Client: The target is a response regulator transcription factor from an unclassified Nostoc, possibly just one domain of it.

Target sequence: MRILLIEDEEILASVLLKSLTKQHYVVDVVQDGQMGWEYTQSTNDDLLLIDVGLPKLDGITLCQRLRSGGCFTPILLMTAKDGSRERIQGLDAGADDYLIKPLDLEELQARIRALIRRGDRPCTPIHPASPKIARRRGNFKVPLLWERDLG

Starting minibinder: PSEAERRAAVRRALMLMQLVLQLIRRRHEAGGANDPQARRDDQELIDMFARRAAQLEPEDAREVMAMFRRRLRAILQ

Backbone model:
């Protein structure tokens, strides 16, 4: 099971990496939303663990772009804000669940297990969730019309 | 830095402290004190946290590190 962790806070990323690796996940870590967007174009992950407060491209906007681009990979947001408005914004952007900081590692792992368990064959390449793989083998261009319609 | 920025930095450090201590405590309770790799991993997190706390204002850094060392000692006995 593969997790992409998108988190710019080094200590938080290190704690999460060590905790999830002990649970036998393969974890890739990227440190900003733009890098997270780019990695999802070339990876086939079973879950995206996304901090809302990312540099360059915030986690809510990243989530919106992923869903608009046809990515259906389960998304768990990590947020510092516990307002119902912020929760609604994250879910409306296409997140499947959220977790409020400060994090509880047991709760995080339980939510990850629940999201991966509900995902139908998340490693199946028939979904457009991996645009580089599902859409263009050997050519990684994205149609310009597609980008405008997502805007 | 503004007073609001200073308080926010301390709050972030305390949230990171809680996570670091959670992970170390779980490993220690699982017998990680006898695992050299777990000890190296824990020491890495301790060093990373100390470096982050050093970025706080000096008085805040001293208070945060005093709390961290006290809680860490309680975990490790």

Consultant: None of these binders has been made or tested, so every structure and outcome here is a prediction.

Client: What does L19Q do in the first trial?

Consultant: It is expected to be a stronger binder and becomes the current lead. Leu19, in the binder's first helix, lay against the target's Leu12, Val15 and Leu105. The pose shifts, and Gln19 keeps Leu12, reaches loop residues Pro102 and Leu103, and hydrogen-bonds to the Leu103 backbone. Its amide probably suits this border between hydrophobic side chains and exposed backbone.

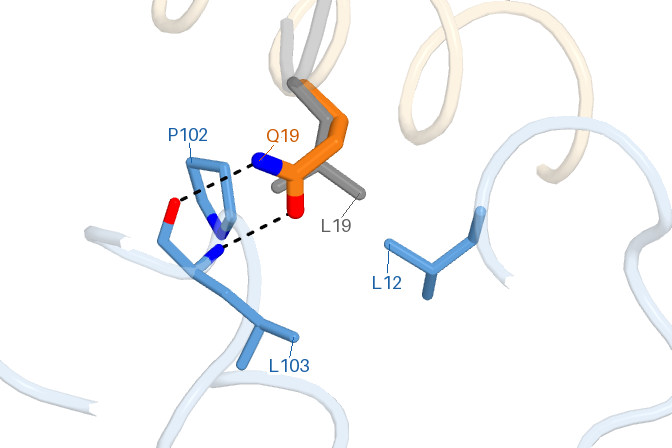
L19Q with target Leu12, Pro102 and Leu103, the old binder laid onto the new pose: old side chain gray, new one orange, target residues blue. Each close-up shows one of several predicted models, with close polar atoms joined by dashes; some don't hold up in repeat predictions, and the text doesn't count them.

Client: And A9R, earlier in that helix?

Consultant: It scores level with the current lead and is not kept. Neither alanine nor arginine makes lasting contact with the target, so the added charge has no evident partner there.

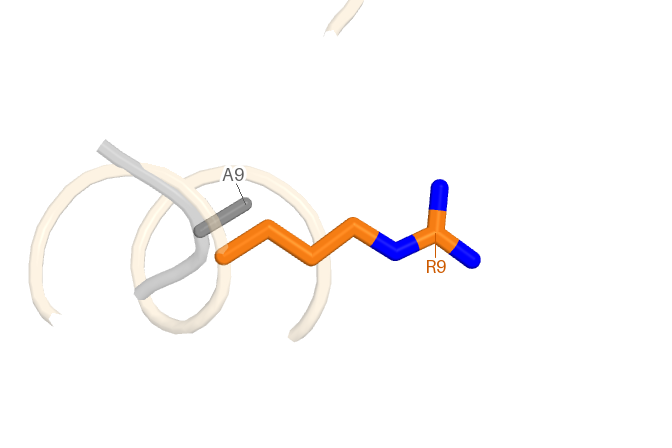
A9R, with no target residue near enough to draw.

Client: What about L23I?

Consultant: Predicted binding is about the same, so leucine stays. Leu23, in the first helix, touches the target's Val15 and Leu105. Isoleucine retains only Val15, which the binder's Leu45 now also meets, perhaps offsetting the loss.

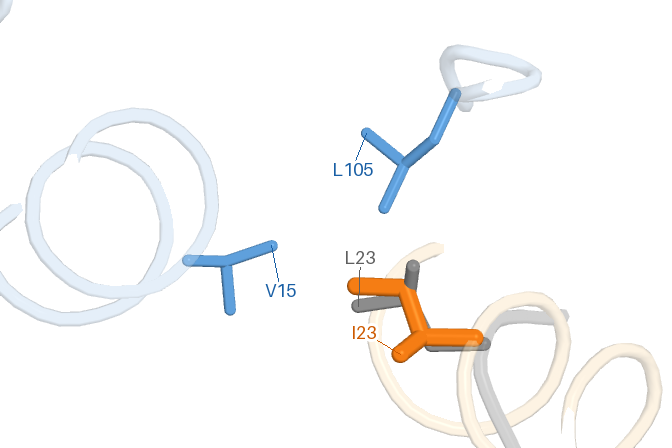
L23I beside target Val15 and Leu105.

Client: How does E44R fare, in the second helix?

Consultant: It scores about even and is set aside. The binder's Glu44 only grazes the target's Lys18 in this pose, and arginine finds no steady partner, so reversing the charge seems to cost little.

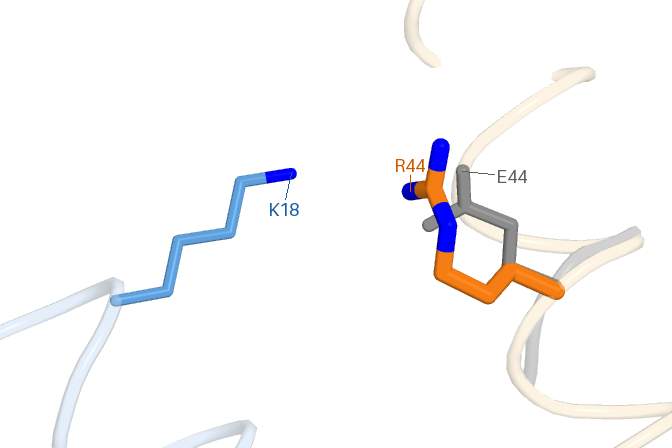
E44R near target Lys18.

Client: And the opposite reversal, R26E?

Consultant: That is expected to be a weaker binder. Arg26, in the first helix, forms a salt bridge with the target's Asp104. Glutamate puts a negative charge beside that aspartate, probably turning attraction into repulsion. Arginine stays.

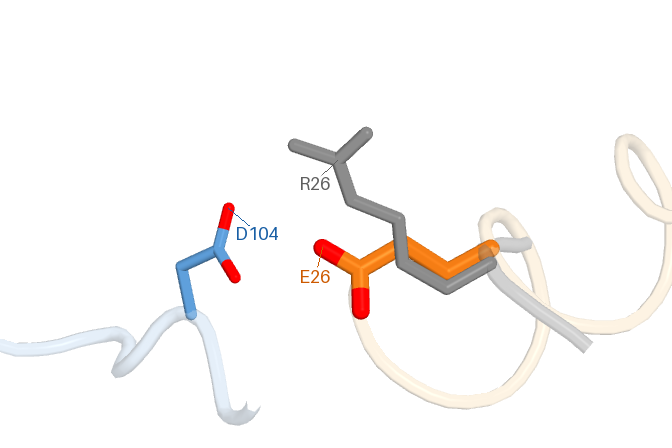
R26E near target Asp104.

Client: What happens with L16V?

Consultant: It scores neither above nor below the current lead, which stands. Valine, like leucine, rests on the target's Glu9 and Ile11. The binder's Phe49 and Arg52 gain contact with Ile11, while its Met15 loses the target's Ala80. A smaller aliphatic side chain apparently serves here.

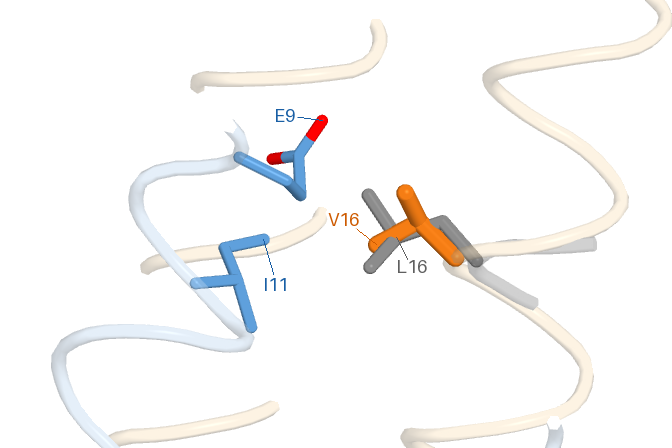
L16V with target Glu9 and Ile11.

Client: What if Q19E and R52Q come together?

Consultant: The pair scores far below the current lead and is dropped. Glu19 keeps the hydrogen bond to the target's Leu103 backbone but leaves Leu12, lying against Lys101 and Pro102. In the second helix, Gln52 replaces a salt bridge to the target's Glu9 with a hydrogen bond. Either a charge at 19 or a weaker link at 52 could be responsible.

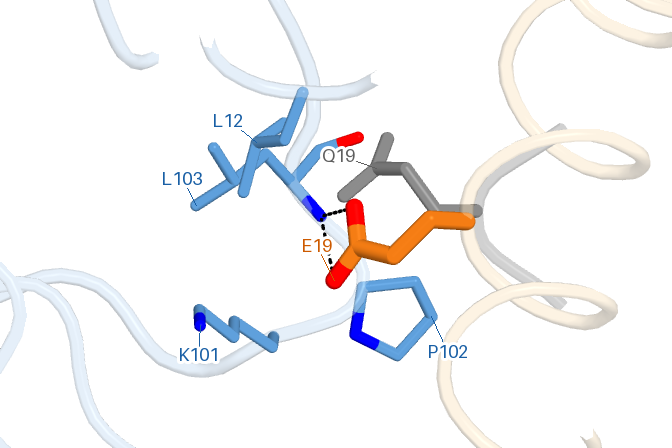
Q19E with target Leu12, Lys101, Pro102 and Leu103.

Client: What does M15S do?

Consultant: Expected binding hardly moves, and methionine is retained. Met15, in the first helix, touches the target's Ala80, whereas the short serine makes no steady contact. That contact seems to contribute little.

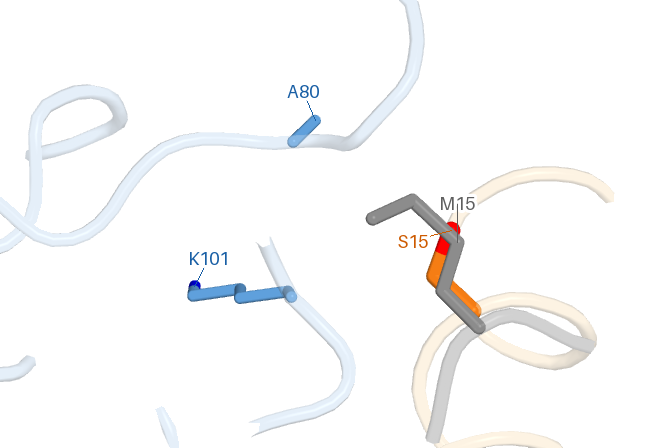
M15S near target Ala80 and Lys101.

Client: And Q19T?

Consultant: It is expected to be a much weaker binder, so glutamine stays. Threonine still hydrogen-bonds to the target's Leu103 backbone but no longer lies against Leu12, Pro102 or Leu103. The binder's Gln22 also loses Pro102 and its own bond to Leu103. The hydrogen bond at 19 appears insufficient without glutamine's reach.

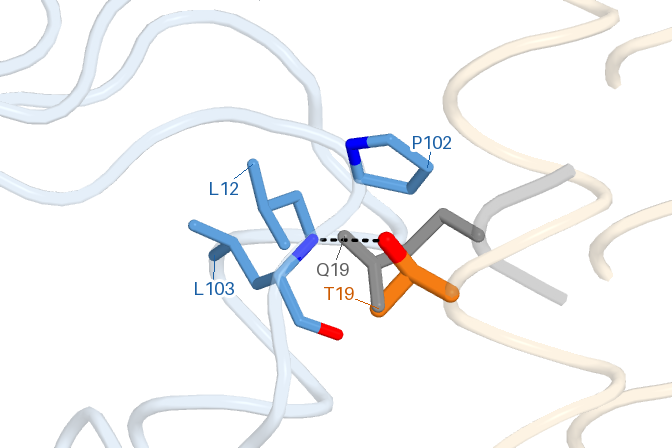
Q19T with target Leu12, Pro102 and Leu103.

Client: How do Q18E and L23P fare together?

Consultant: They score above the current lead, and both are carried forward. The binder's Glu18 touches the target's Pro102, as glutamine did, while Pro23 keeps Leu105 and loses Val15. The binder's Met15 moves onto Pro102, and its Gln22 gains Asp104 and a hydrogen bond to the Leu105 backbone. That closer fit to the loop may help, though proline usually strains a helix, and neither substitution can be credited alone.

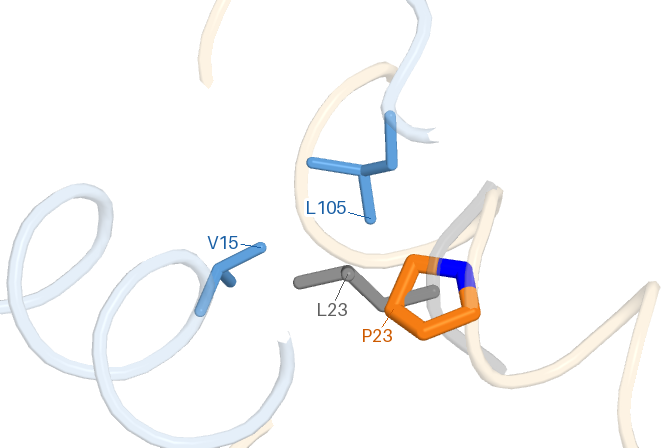
L23P with target Val15 and Leu105, the old binder laid onto the new pose.

Client: What about L16K?

Consultant: It scores far below the current lead and is discarded. Leu16 sat against the target's Glu9 and Ile11, but with lysine no reliable bound arrangement emerges. Although Glu9 offers an opposite charge, burying lysine beside Ile11 is probably too costly.

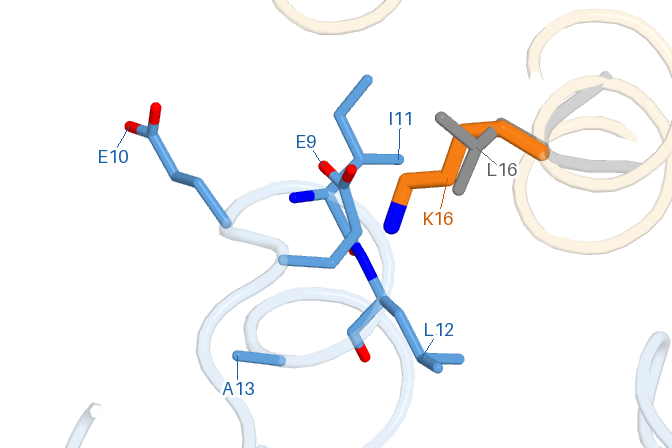
L16K laid onto the earlier design's pose, with target Glu9, Glu10, Ile11, Leu12 and Ala13.

Client: And E44W?

Consultant: A much weaker binder is expected, so glutamate remains. In the current lead, Glu44 forms a salt bridge with the target's Lys18, and with tryptophan the binder's placement becomes uncertain. Since arginine was tolerated in an earlier lead, the bulky ring may matter as well as the lost charge.

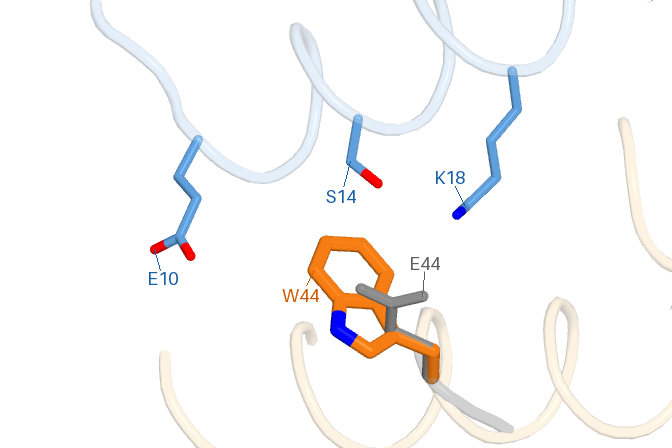
E44W laid onto the earlier design's pose, with target Glu10, Ser14 and Lys18.

Client: What comes of P23A with M48V?

Consultant: The combination scores far below the current lead and is left behind. Pro23 touched the target's Leu105, and Met48, in the second helix, covered Glu10, Ile11 and Ser14. The variant has no dependable pose. Both side chains shrink, which could leave gaps, but their effects cannot be separated.

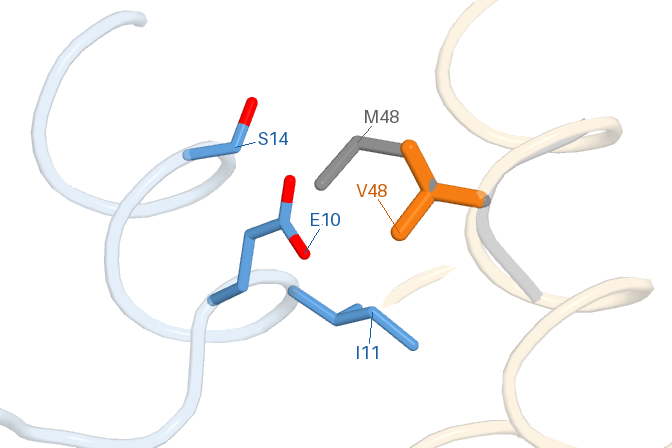
M48V laid onto the earlier design's pose, with target Glu10, Ile11 and Ser14.

Client: And P23F?

Consultant: This is expected to be a stronger binder and takes over as the current lead. Where proline reached only the target's Leu105, phenylalanine spans Val15, Lys18, Ser19 and Leu105, and the binder's Leu45 picks up Ser14. The ring plausibly fills a broad, largely hydrophobic patch, and removing proline may also ease the helix.

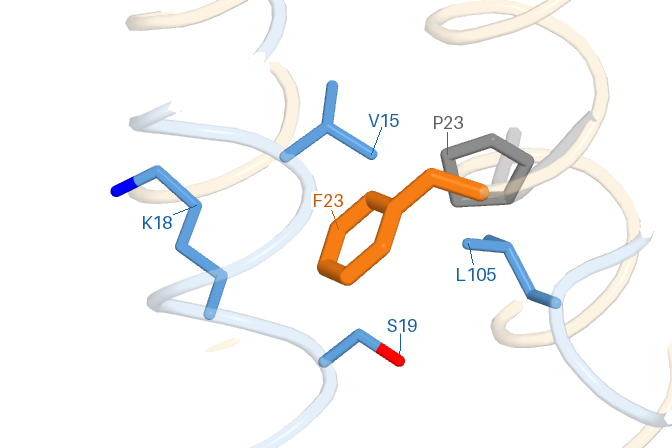
P23F with target Val15, Lys18, Ser19 and Leu105.

Client: How about Q22T with F23N?

Consultant: Together they score far below the current lead, and neither is kept. The binder's Gln22 hydrogen-bonded to the target's backbone at Leu103 and Leu105, next to the patch under Phe23. The variant cannot be placed with confidence. Threonine may be too short for those bonds and asparagine too polar for that patch, but either could account for the result.

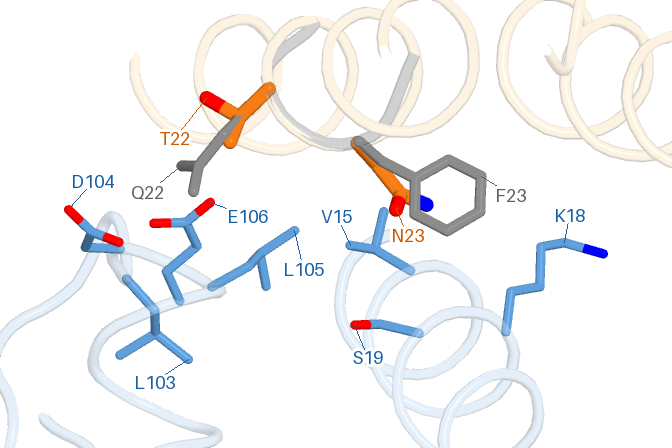
F23N and Q22T laid onto the earlier design's pose, with target Val15, Lys18, Ser19 and Leu103 through Glu106.

Client: What do M15Y and L45Y do?

Consultant: That variant is expected to bind much more weakly and is dropped. The binder's Met15 lay against the target's Lys101 and Pro102, whereas Tyr15 just brushes Lys81. In the second helix, Leu45 touched the target's Ser14, Val15 and Lys18, and Tyr45 keeps only Val15. The binder's Gln22 also loses its backbone hydrogen bonds. One or both rings may push the helices out of position.

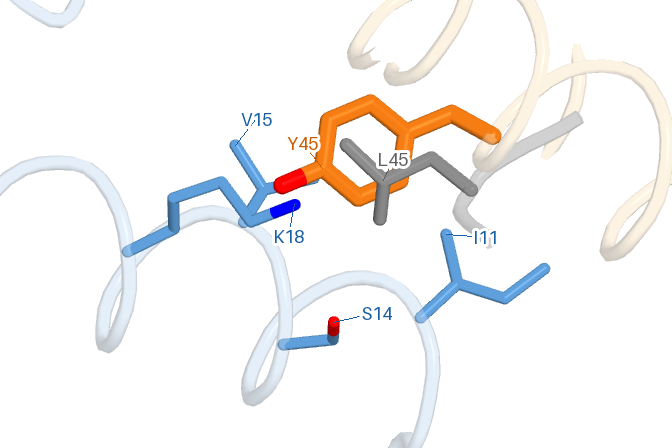
L45Y with target Ile11, Ser14, Val15 and Lys18.

Client: And M48I?

Consultant: It scores below the current lead, so methionine stays. Isoleucine holds the target's Glu10 and Ile11 but misses Ser14, and the binder's Arg26 loses its salt bridge, which in this lead is to Glu106. Methionine's longer, flexible chain probably follows the target's helix better.

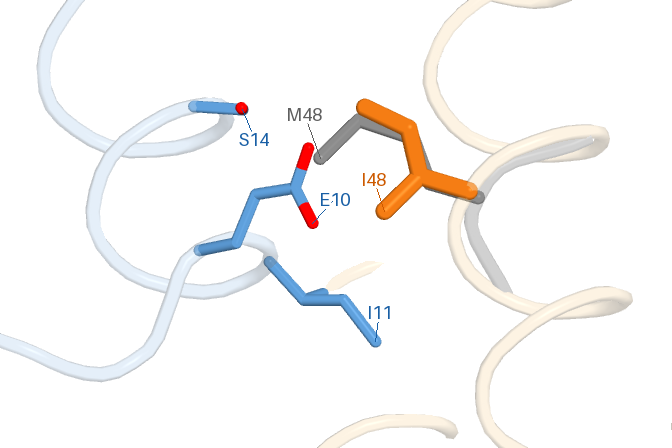
M48I with target Glu10, Ile11 and Ser14.

Client: What about L16F?

Consultant: It is expected to be a far weaker binder and is not adopted. Leucine fitted against the target's Glu9 and Ile11, while phenylalanine yields no trustworthy pose. With valine tolerated and lysine not, the site seems to need something both nonpolar and modest in size.

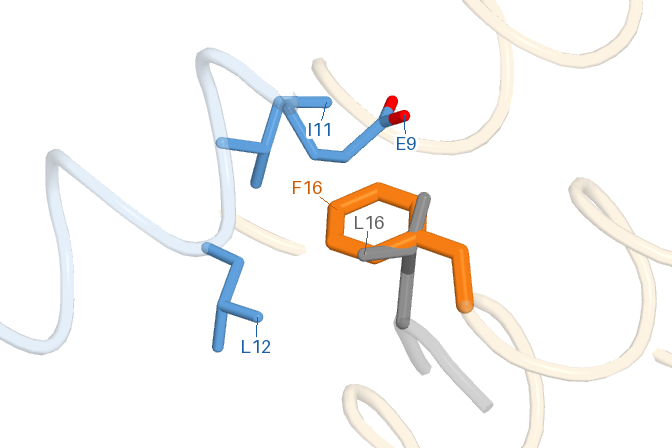
L16F laid onto the earlier design's pose, with target Glu9, Ile11 and Leu12.

Client: And F23L?

Consultant: It scores far below the current lead, so phenylalanine stays. Leucine keeps the target's Val15 and Leu105 but gives up Lys18 and Ser19. The binder's Gln22 slips from Leu105 toward Pro102, and its Met15 loses Pro102. The ring may therefore both cover the patch and help seat its neighbors on the loop.

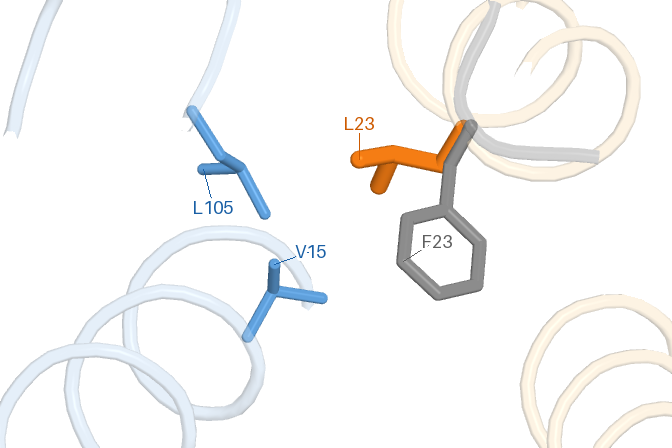
F23L with target Val15 and Leu105, the old binder laid onto the new pose.

Client: Which design comes out best overall?

Consultant: The one carrying Q18E, L19Q and L23F, the last reached by way of proline. It scores far above the starting design, and its interface is predicted with confidence.

Final sequence: PSEAERRAAVRRALMLMEQVLQFIRRRHEAGGANDPQARRDDQELIDMFARRAAQLEPEDAREVMAMFRRRLRAILQ

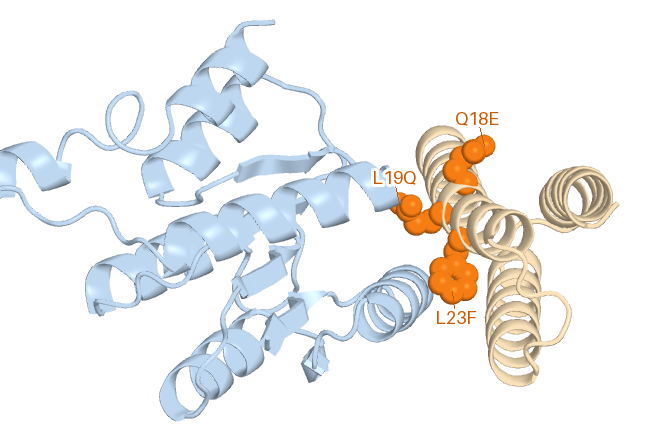
The final complex, target pale blue and binder pale orange, with side chains that differ from the start as orange spheres.

Client: So what does this target want from a binder?

Consultant: The predictions favor a first helix that bridges the target's helix around Val15 and its stretch from Pro102 to Glu106. Gln19 and Gln22 offer long, neutral side chains that hydrogen-bond to exposed backbone, and Phe23 offers a broad ring over Val15 and Leu105. Position 16 suits leucine or valine against Ile11, and 26 suits a positive charge near Asp104 and Glu106. Glu18 comes along without its own benefit being established.

On the binder's second helix, the predictions favor flexible Met48 across the target's Glu10, Ile11 and Ser14. Leu45 covers Val15, Asp41 and Glu44 pair with Lys18, and Arg52 pairs with Glu9, although 41, 45 and 52 are never varied alone.

The substitutions to avoid, by these predictions, are lysine or phenylalanine at 16, threonine at 19, a return to leucine at 23, glutamate at 26, tryptophan at 44 and isoleucine at 48. Glutamate at 19, threonine at 22, alanine or asparagine at 23, and tyrosine at 15 or 45 are also suspect, but are seen only in pairs.